# Designing a minibinder for hypoxanthine phosphoribosyltransferase

The target was hypoxanthine phosphoribosyltransferase from Micromonosporaceae.

Target sequence: MDADHVADDLESVLLTEDQIRARVQAVAAEIGKDYADRDIVLVGVLGGAATFTVDLARALESQVEIDWMAIRSYTTGKRASGSVRLLKDLDLDIADRDVIIVETVIQTGLTMSWLIANLRQRGPASIAVAALLRKPDTPEFGVPTYIGFDVPDGLIVGYGLDYRGHYRNLRCAAVLAPHTVR

Starting binder: GPTEKFTIKMTGPGAEEYSFALYYVMRRQGLDVMFEMDENENGEPVYSLSVEATKEDLEEYIEATRRRLQ

Folding the sequences together gives this model.
């Protein structure tokens, strides 16, 4: 969906479709250089990362396998801590595999830190992270990390990111207007 | 022995590493294992694994996990 169809809902277009496409290609090239001829397992974190995972896979020039995990995480009250529930686990055995965990946006890093720790127990040859967007003040994960864009705080939608199930199919990344969030 | 439903709750130092390893040991046996992490009243993480197994098999998975983490 083009941003023009929902222009009144948006405060601004943060990243155009063309900017995202060009950056996804550049990230794929960086990964391709670092991994050379090694076969990669992309682990997409459902649901927001579906778009980035597929576009990244299609941009890579080596053999890739794609698998998916779904994790529900939520914060209770005003505390910084939260709950995690694994809703869907991998179908592939990742023992001795080169794994890249794919997210669209990293905000607190709690989900990503949890995933890295969980997948390490399965004995992969390596773990890295790829994220299209990184919010301010995210933690370091202690693994190779590929970042598309550093972005400001704000409610970002599009390119798989939603607000209450809407806007996932925007081809751009955009900031929702305050009146739309209420 | 008979197949029963077990919920294993783990907390304290090393609980995260142990729970992830035990989860993996059981999953590679083909078991359908539910993994949850919540907080107790003190804000401390509590790791829960729910599985259907015999008591004998569960004891074996626990021992295998200990060996894996050595």
């Amino acid at each position: 969906m083009d941003a023009d169809h929902v222009a009144d809902d948006l405060e601004s277009v943060l990243l155009t479709e063309d900017q995202i496409r060009a950056r996804v290609q550049a990230v794929a090239a960086e990964i391709g250089k670092d991994y050379a001829d090694r076969d990669i397992v992309l682990v997409g974190v459902l649901g927001g990362a579906a778009t980035f995972t597929v576009d990244l896979a299609r941009a890579l020039e080596s053999q890739v396998e794609i698998d998916w995990m779904a994790i529900r995480s939520y914060t209770t009250g005003k505390r910084a801590s939260g709950s995690v529930r694994l809703l869907k686990d991998l179908d592939l055995d990742i023992a001795d595999r080169d794994v890249i965990i794919v997210e669209t946006v990293i905000q607190t890093g709690l989900t990503m830190s949890w995933l890295i720790a969980n997948l390490r127990q399965r004995g992969p040859a390596s773990i890295a992270v790829a994220a299209l967007l990184r919010k301010p003040d995210t933690p370091e994960f202690g693994v190779p990390t590929y970042i598309g864009f550093d972005v400001p705080d704000g409610l970002i939608v599009g390119y798989g990111l939603d607000y209450r199930g809407h806007y996932r199919n925007l081809r751009c990344a955009a900031v929702l207007a305050p009146h739309t969030v209420r | 022995g008979p197949t029963e439903k077990f919920t294993i709750k783990m907390t304290g130092p090393g609980a995260e590493e142990y729970s992830f390893a035990l989860y993996y040991v059981m999953r590679r046996q083909g078991l359908d294992v539910m993994f949850e992490m919540d907080e107790n009243e003190n804000g401390e993480p509590v790791y829960s694994l729910s599985v259907e197994a015999t008591k004998e098999d569960l004891e074996e998975y626990i021992e295998a996990t200990r060996r894996r983490l050595q």

All structures and binding outcomes here are predictions, with no experimental measurements behind them.

## The first helix and the adjoining strand

The variant E17Y/F20R/L69E was disfavored by the calculation relative to the starting design. In the binder's first helix, F20 had rested against target W114, A117, N118 and Q121, while E17 and the second helix's L69 only grazed Q121. The variant could not be placed reliably. Putting a charge at position 20 may have been costly, but that substitution was not tested alone.

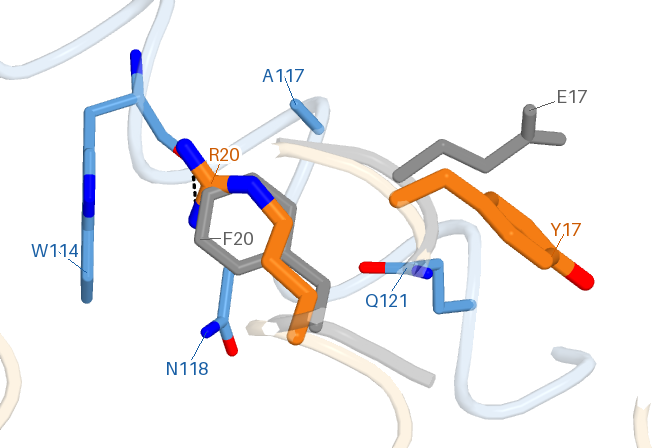
Binder F20R and E17Y near target W114, A117, N118 and Q121, with old side chains gray, new ones orange and target residues blue. Dashes in these pictures mark polar contacts in a single prediction; the text follows the consensus of the predictions, so the two can differ.

With F20H alone, the modelled interface improved, giving a new best design so far. Histidine kept phenylalanine's neighbors and added a hydrogen bond to the target backbone at N118, suggesting that a compact, polar ring suited this partly polar site. The pose also shifted: binder Y23 moved from target D89 to W114, binder D32 formed a salt bridge with target R85, and binder F35 switched its backbone pairing from target L86 to V84.

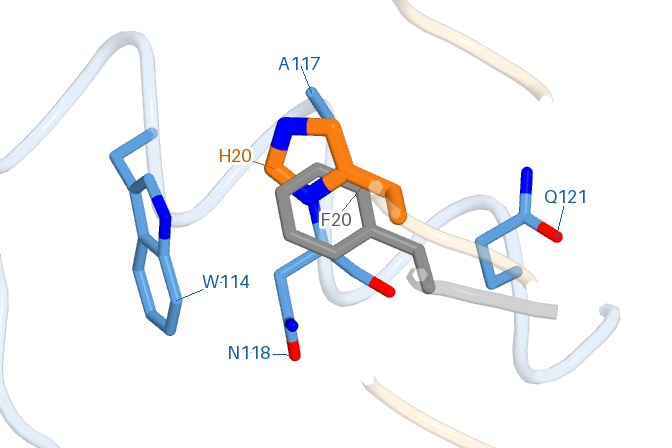
Binder F20H beside target W114, A117, N118 and Q121.

The calculation strongly disfavored A21F/Y23R/L69M. Binder A21 had sat against target Q121, Y23 had touched target L86 and W114, and L69 had been peripheral. No dependable pose emerged, so crowding at 21 and loss of the ring at 23 remained only possible explanations.

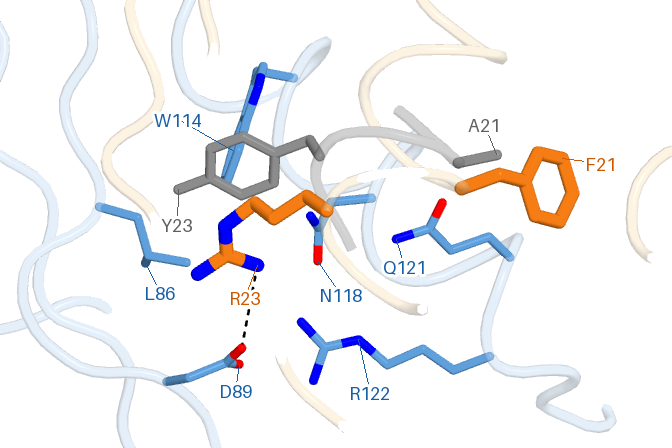
Binder Y23R and A21F with target L86, D89, W114, N118, Q121 and R122.

E36N, in the binder's second strand, left the modelled interface about as good as before and was not kept. Glutamate had leaned on target S83, whereas the shorter, neutral asparagine hydrogen-bonded to it, apparently an even exchange.

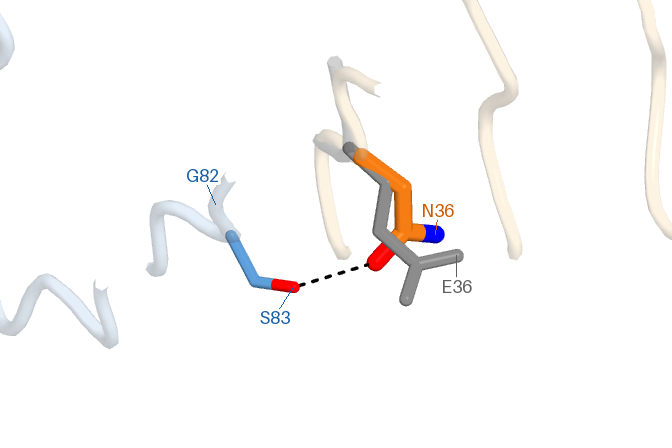
Binder E36N near target G82 and S83.

With H20W, the modelled interface deteriorated sharply. Histidine had fitted against the target helix bearing W114 and N118, but the tryptophan variant had no trustworthy placement. Its double ring was probably too large for a site that had accepted both histidine and phenylalanine.

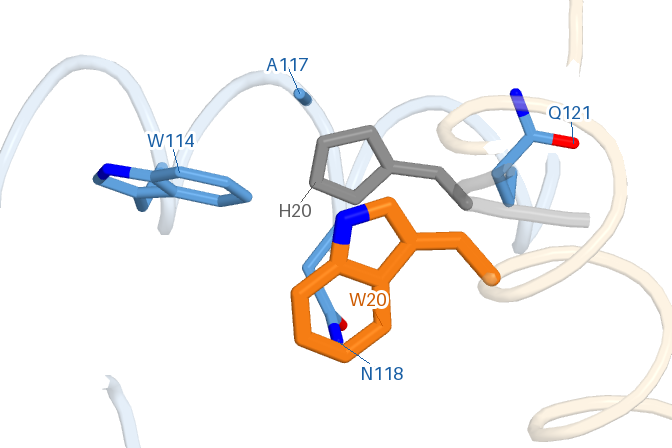
Binder H20W with target W114, A117, N118 and Q121.

F35I was strongly favored by the calculation and was carried forward with F20H. Like phenylalanine, this second-strand isoleucine touched target W114, but it also nestled against L86, and its backbone pairing returned from V84 to L86. Beta-branched side chains suit strands, and this smaller one may have allowed a closer fit. In the shifted pose, binder H20 hydrogen-bonded to target N118, Y23 left target W114 to hydrogen-bond with D89, and binder R27 settled against D89. The salt bridge from binder D32 was lost.

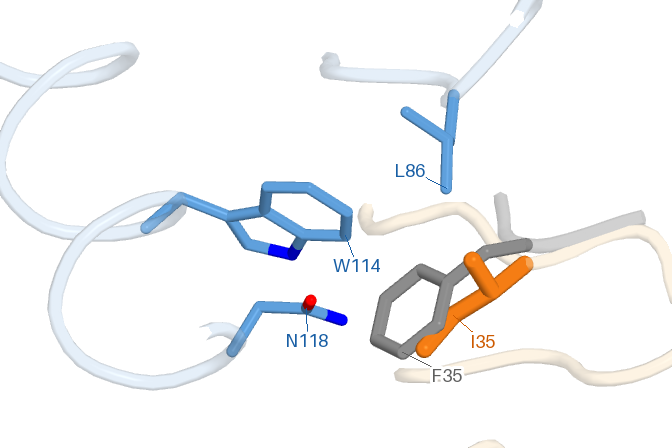
Binder F35I with target L86, W114 and N118, the old binder overlaid on the new pose.

## The two binder helices

The calculation was indifferent to E60R, which was not retained. Neither side chain at this second-helix position made lasting contact with the target, which probably explains why reversing the charge mattered so little.

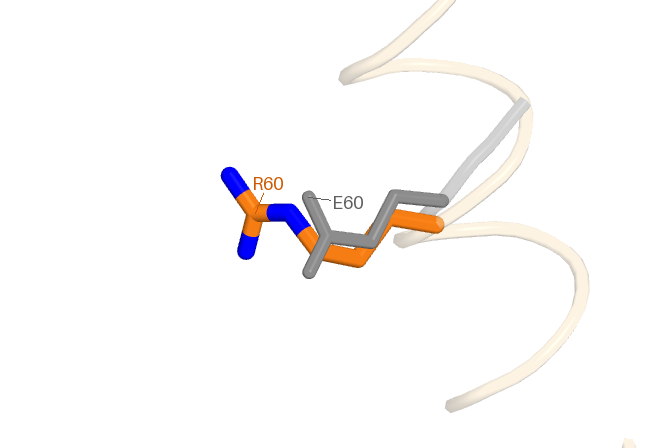
Binder E60R, with no target residue near enough to be drawn.

E17I/R27L/L69K made the modelled interface deteriorate greatly. In the first helix, binder R27 had formed a salt bridge with target D89 and a hydrogen bond to the L90 backbone, despite lying near the like charge of R122. Leucine could make neither bond and merely brushed D89 and R122. Position 17 stayed marginal, K69 lost touch with the target, and binder R68 lost its hydrogen bond to the target's Q121 backbone. Removing R27 was the likeliest cause, though the variant did not isolate it.

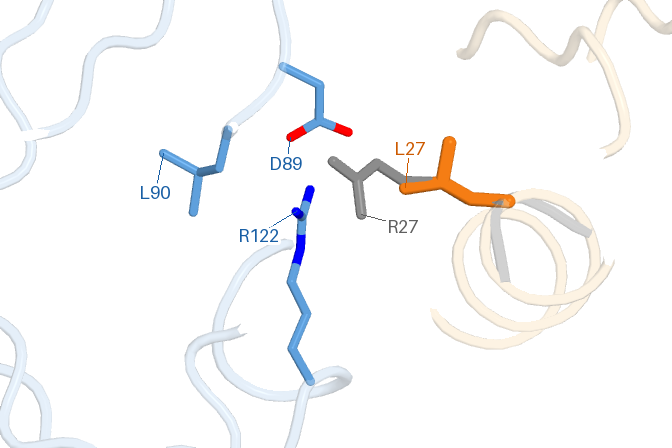
Binder R27L near target D89, L90 and R122.

## The binder's sheet

The calculation favored M10L/D38T/E39P, and all three substitutions entered the best design so far. Position 10, in the first strand, made no sustained target contact before or after. In the second strand, T38 lay against target S83, as aspartate had. Binder E39 had touched target S81 and hydrogen-bonded to the G82 backbone, while proline instead rested on G82 and S83. Threonine's preference for strands, proline's rigidity or altered packing within the binder could each have helped.

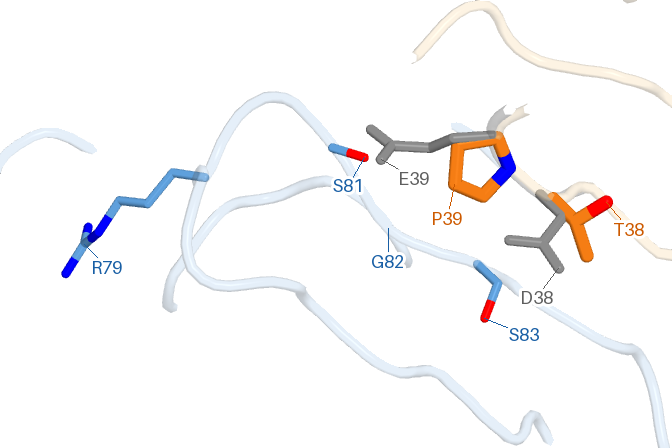
Binder E39P and D38T alongside target R79, S81, G82 and S83.

P45K, in the third strand, produced no clear change in the modelled interface and was set aside. Proline had stood clear of the target, and lysine only skimmed target L110. Binder M34 lost contact with target R85, and T38 and P39 with target S83, suggesting that these contacts were dispensable.

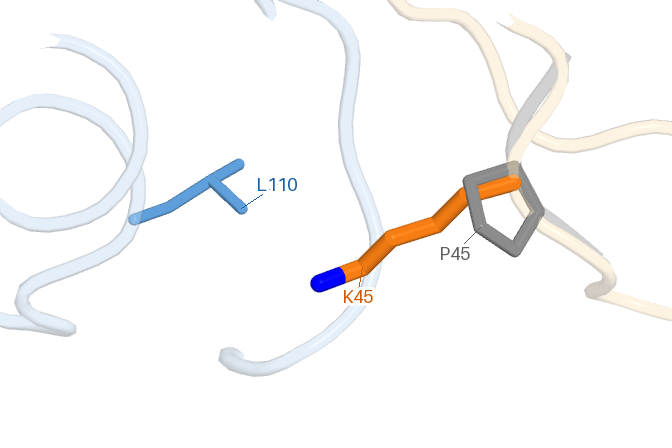
Binder P45K near target L110.

M34L was neither favored nor disfavored, so methionine stayed. Both hydrophobic side chains lay against target R85 from the second strand, and either seemed adequate there.

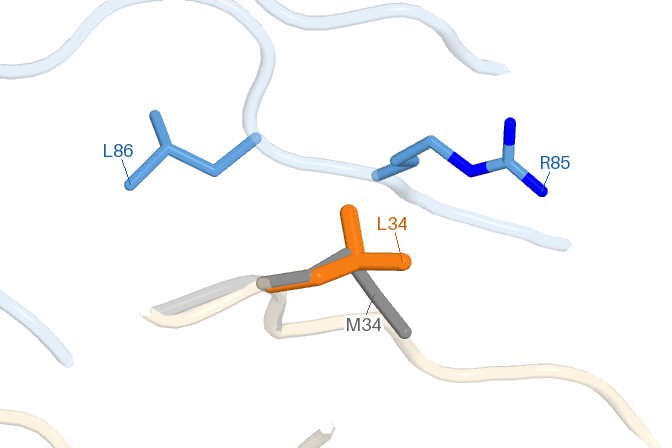
Binder M34L beside target R85 and L86.

## The target's loops and connecting strand

The modelled interface deteriorated with R27E. Arginine's salt bridge to target D89 and hydrogen bond to the L90 backbone gave way to a negative charge close to D89. Lost attraction and new repulsion plausibly explained the result, in line with the earlier leucine variant.

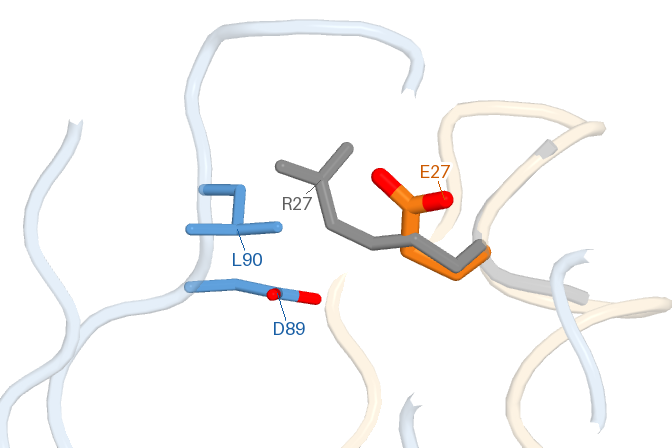
Binder R27E facing target D89 and L90.

Reverting with P39E made little difference to the calculation, and proline was retained. Glutamate touched target S81 instead of G82 and S83, and binder T38 also left S83. This suggested that the earlier triple variant's gain did not depend on proline, although M10L and D38T remained unseparated.

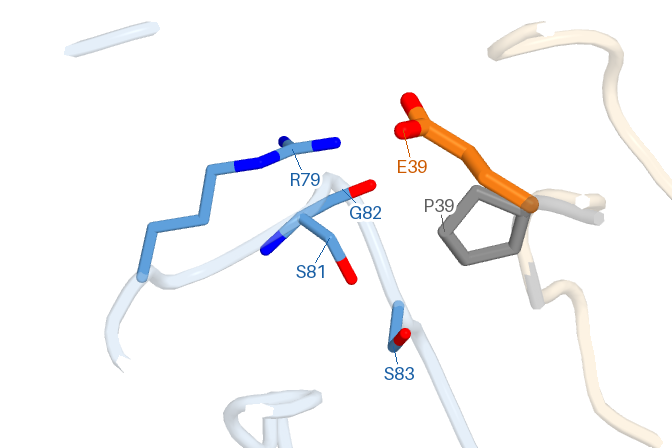
Binder P39E with target R79, S81, G82 and S83.

Y23T was heavily disfavored. From the first helix, tyrosine had reached target L86 and D89 and hydrogen-bonded to D89. Threonine also has a hydroxyl but was presumably too short, as it made no persistent target contact. Binder R27 also lost its bond to the target's L90 backbone, and binder M37 its contact with target W114, so the ring may have supported the surrounding interface.

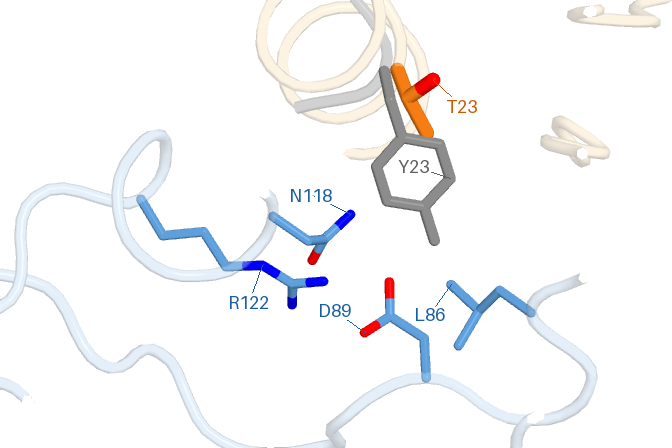
Binder Y23T with target L86, D89, N118 and R122.

With E36Q the modelled interface held roughly steady, and the substitution was not adopted. Glutamine lay against target R85 as glutamate had, although binder M34 lost its contact there. As with E36N, the negative charge appeared unnecessary.

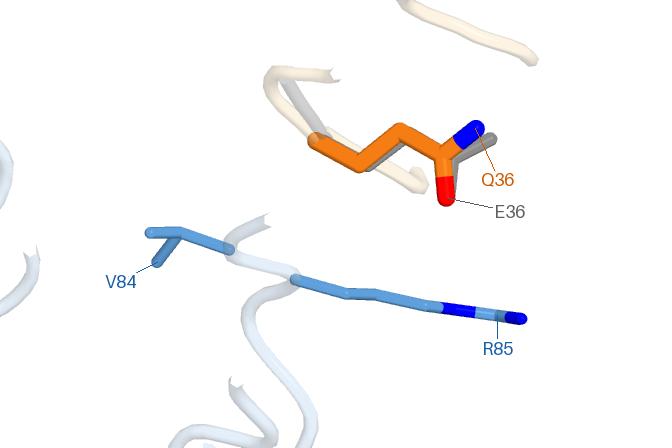
Binder E36Q next to target V84 and R85.

## The target helix around Q121

A large deterioration of the modelled interface followed H20L/R68A/L69T. Leucine kept histidine's neighbors but could not hydrogen-bond to target N118. Alanine removed the bond from binder R68 to the target's Q121 backbone, and T69 no longer grazed Q121. Binder A21 and P39 also lost their contacts. New hydrogen bonds from binder E36 to target Y74 and from binder T38 to target S83 evidently did not compensate, but the cost could not be assigned to one substitution.

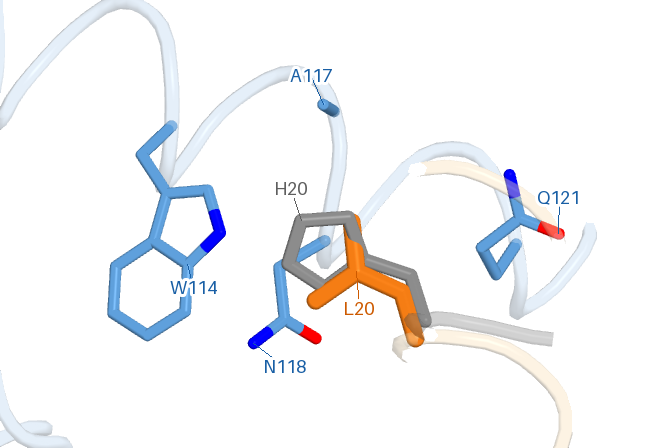
Binder H20L with target W114, A117, N118 and Q121.

A21E was disfavored by the calculation. Alanine had fitted against target Q121, which the longer, charged glutamate scarcely reached. Binder R68 lost its hydrogen bond there, and binder M34 and T38 lost their contacts with the target strand. Together with the A21F-containing variant, this suggested a preference for a small side chain.

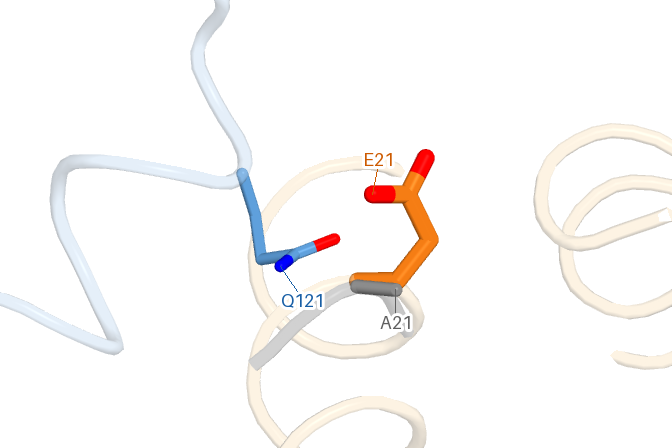
Binder A21E beside target Q121.

## The whole interface

The best design overall carried M10L/F20H/F35I/D38T/E39P. The calculation strongly favored it over the start and modelled its interface with confidence.

Final binder: GPTEKFTIKLTGPGAEEYSHALYYVMRRQGLDVMIEMTPNENGEPVYSLSVEATKEDLEEYIEATRRRLQ

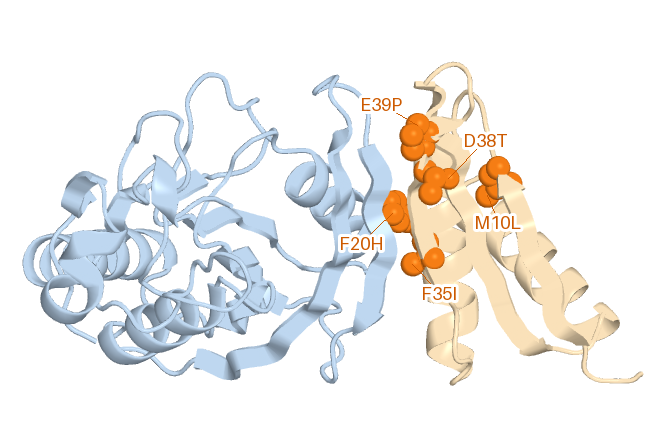
The final complex, with the target pale blue, the binder pale orange and side chains that differ from the start shown as orange spheres.

Against this target, the predictions favored a binder that paired a strand with target V84 and L86 and laid a helix across the surface from W114 to R122. On the strand, isoleucine at binder position 35 suited target L86 and W114 better than phenylalanine, while binder M37 covered target L110 and W114. On the helix, the calculations preferred a compact, hydrogen-bonding ring at 20 for target N118 and a small residue at 21 beside target Q121. They also favored tyrosine at 23 and arginine at 27, both engaging target D89. Binder Y24 against target Q121 and R122 was never varied, and R68 was never changed alone, so their importance remained uncertain.

Binder positions 34, 36, 39, 45 and 60 tolerated the substitutions tried. The predictions argued against an oversized ring at 20, glutamate at 21, a short side chain at 23 and a negative charge at 27.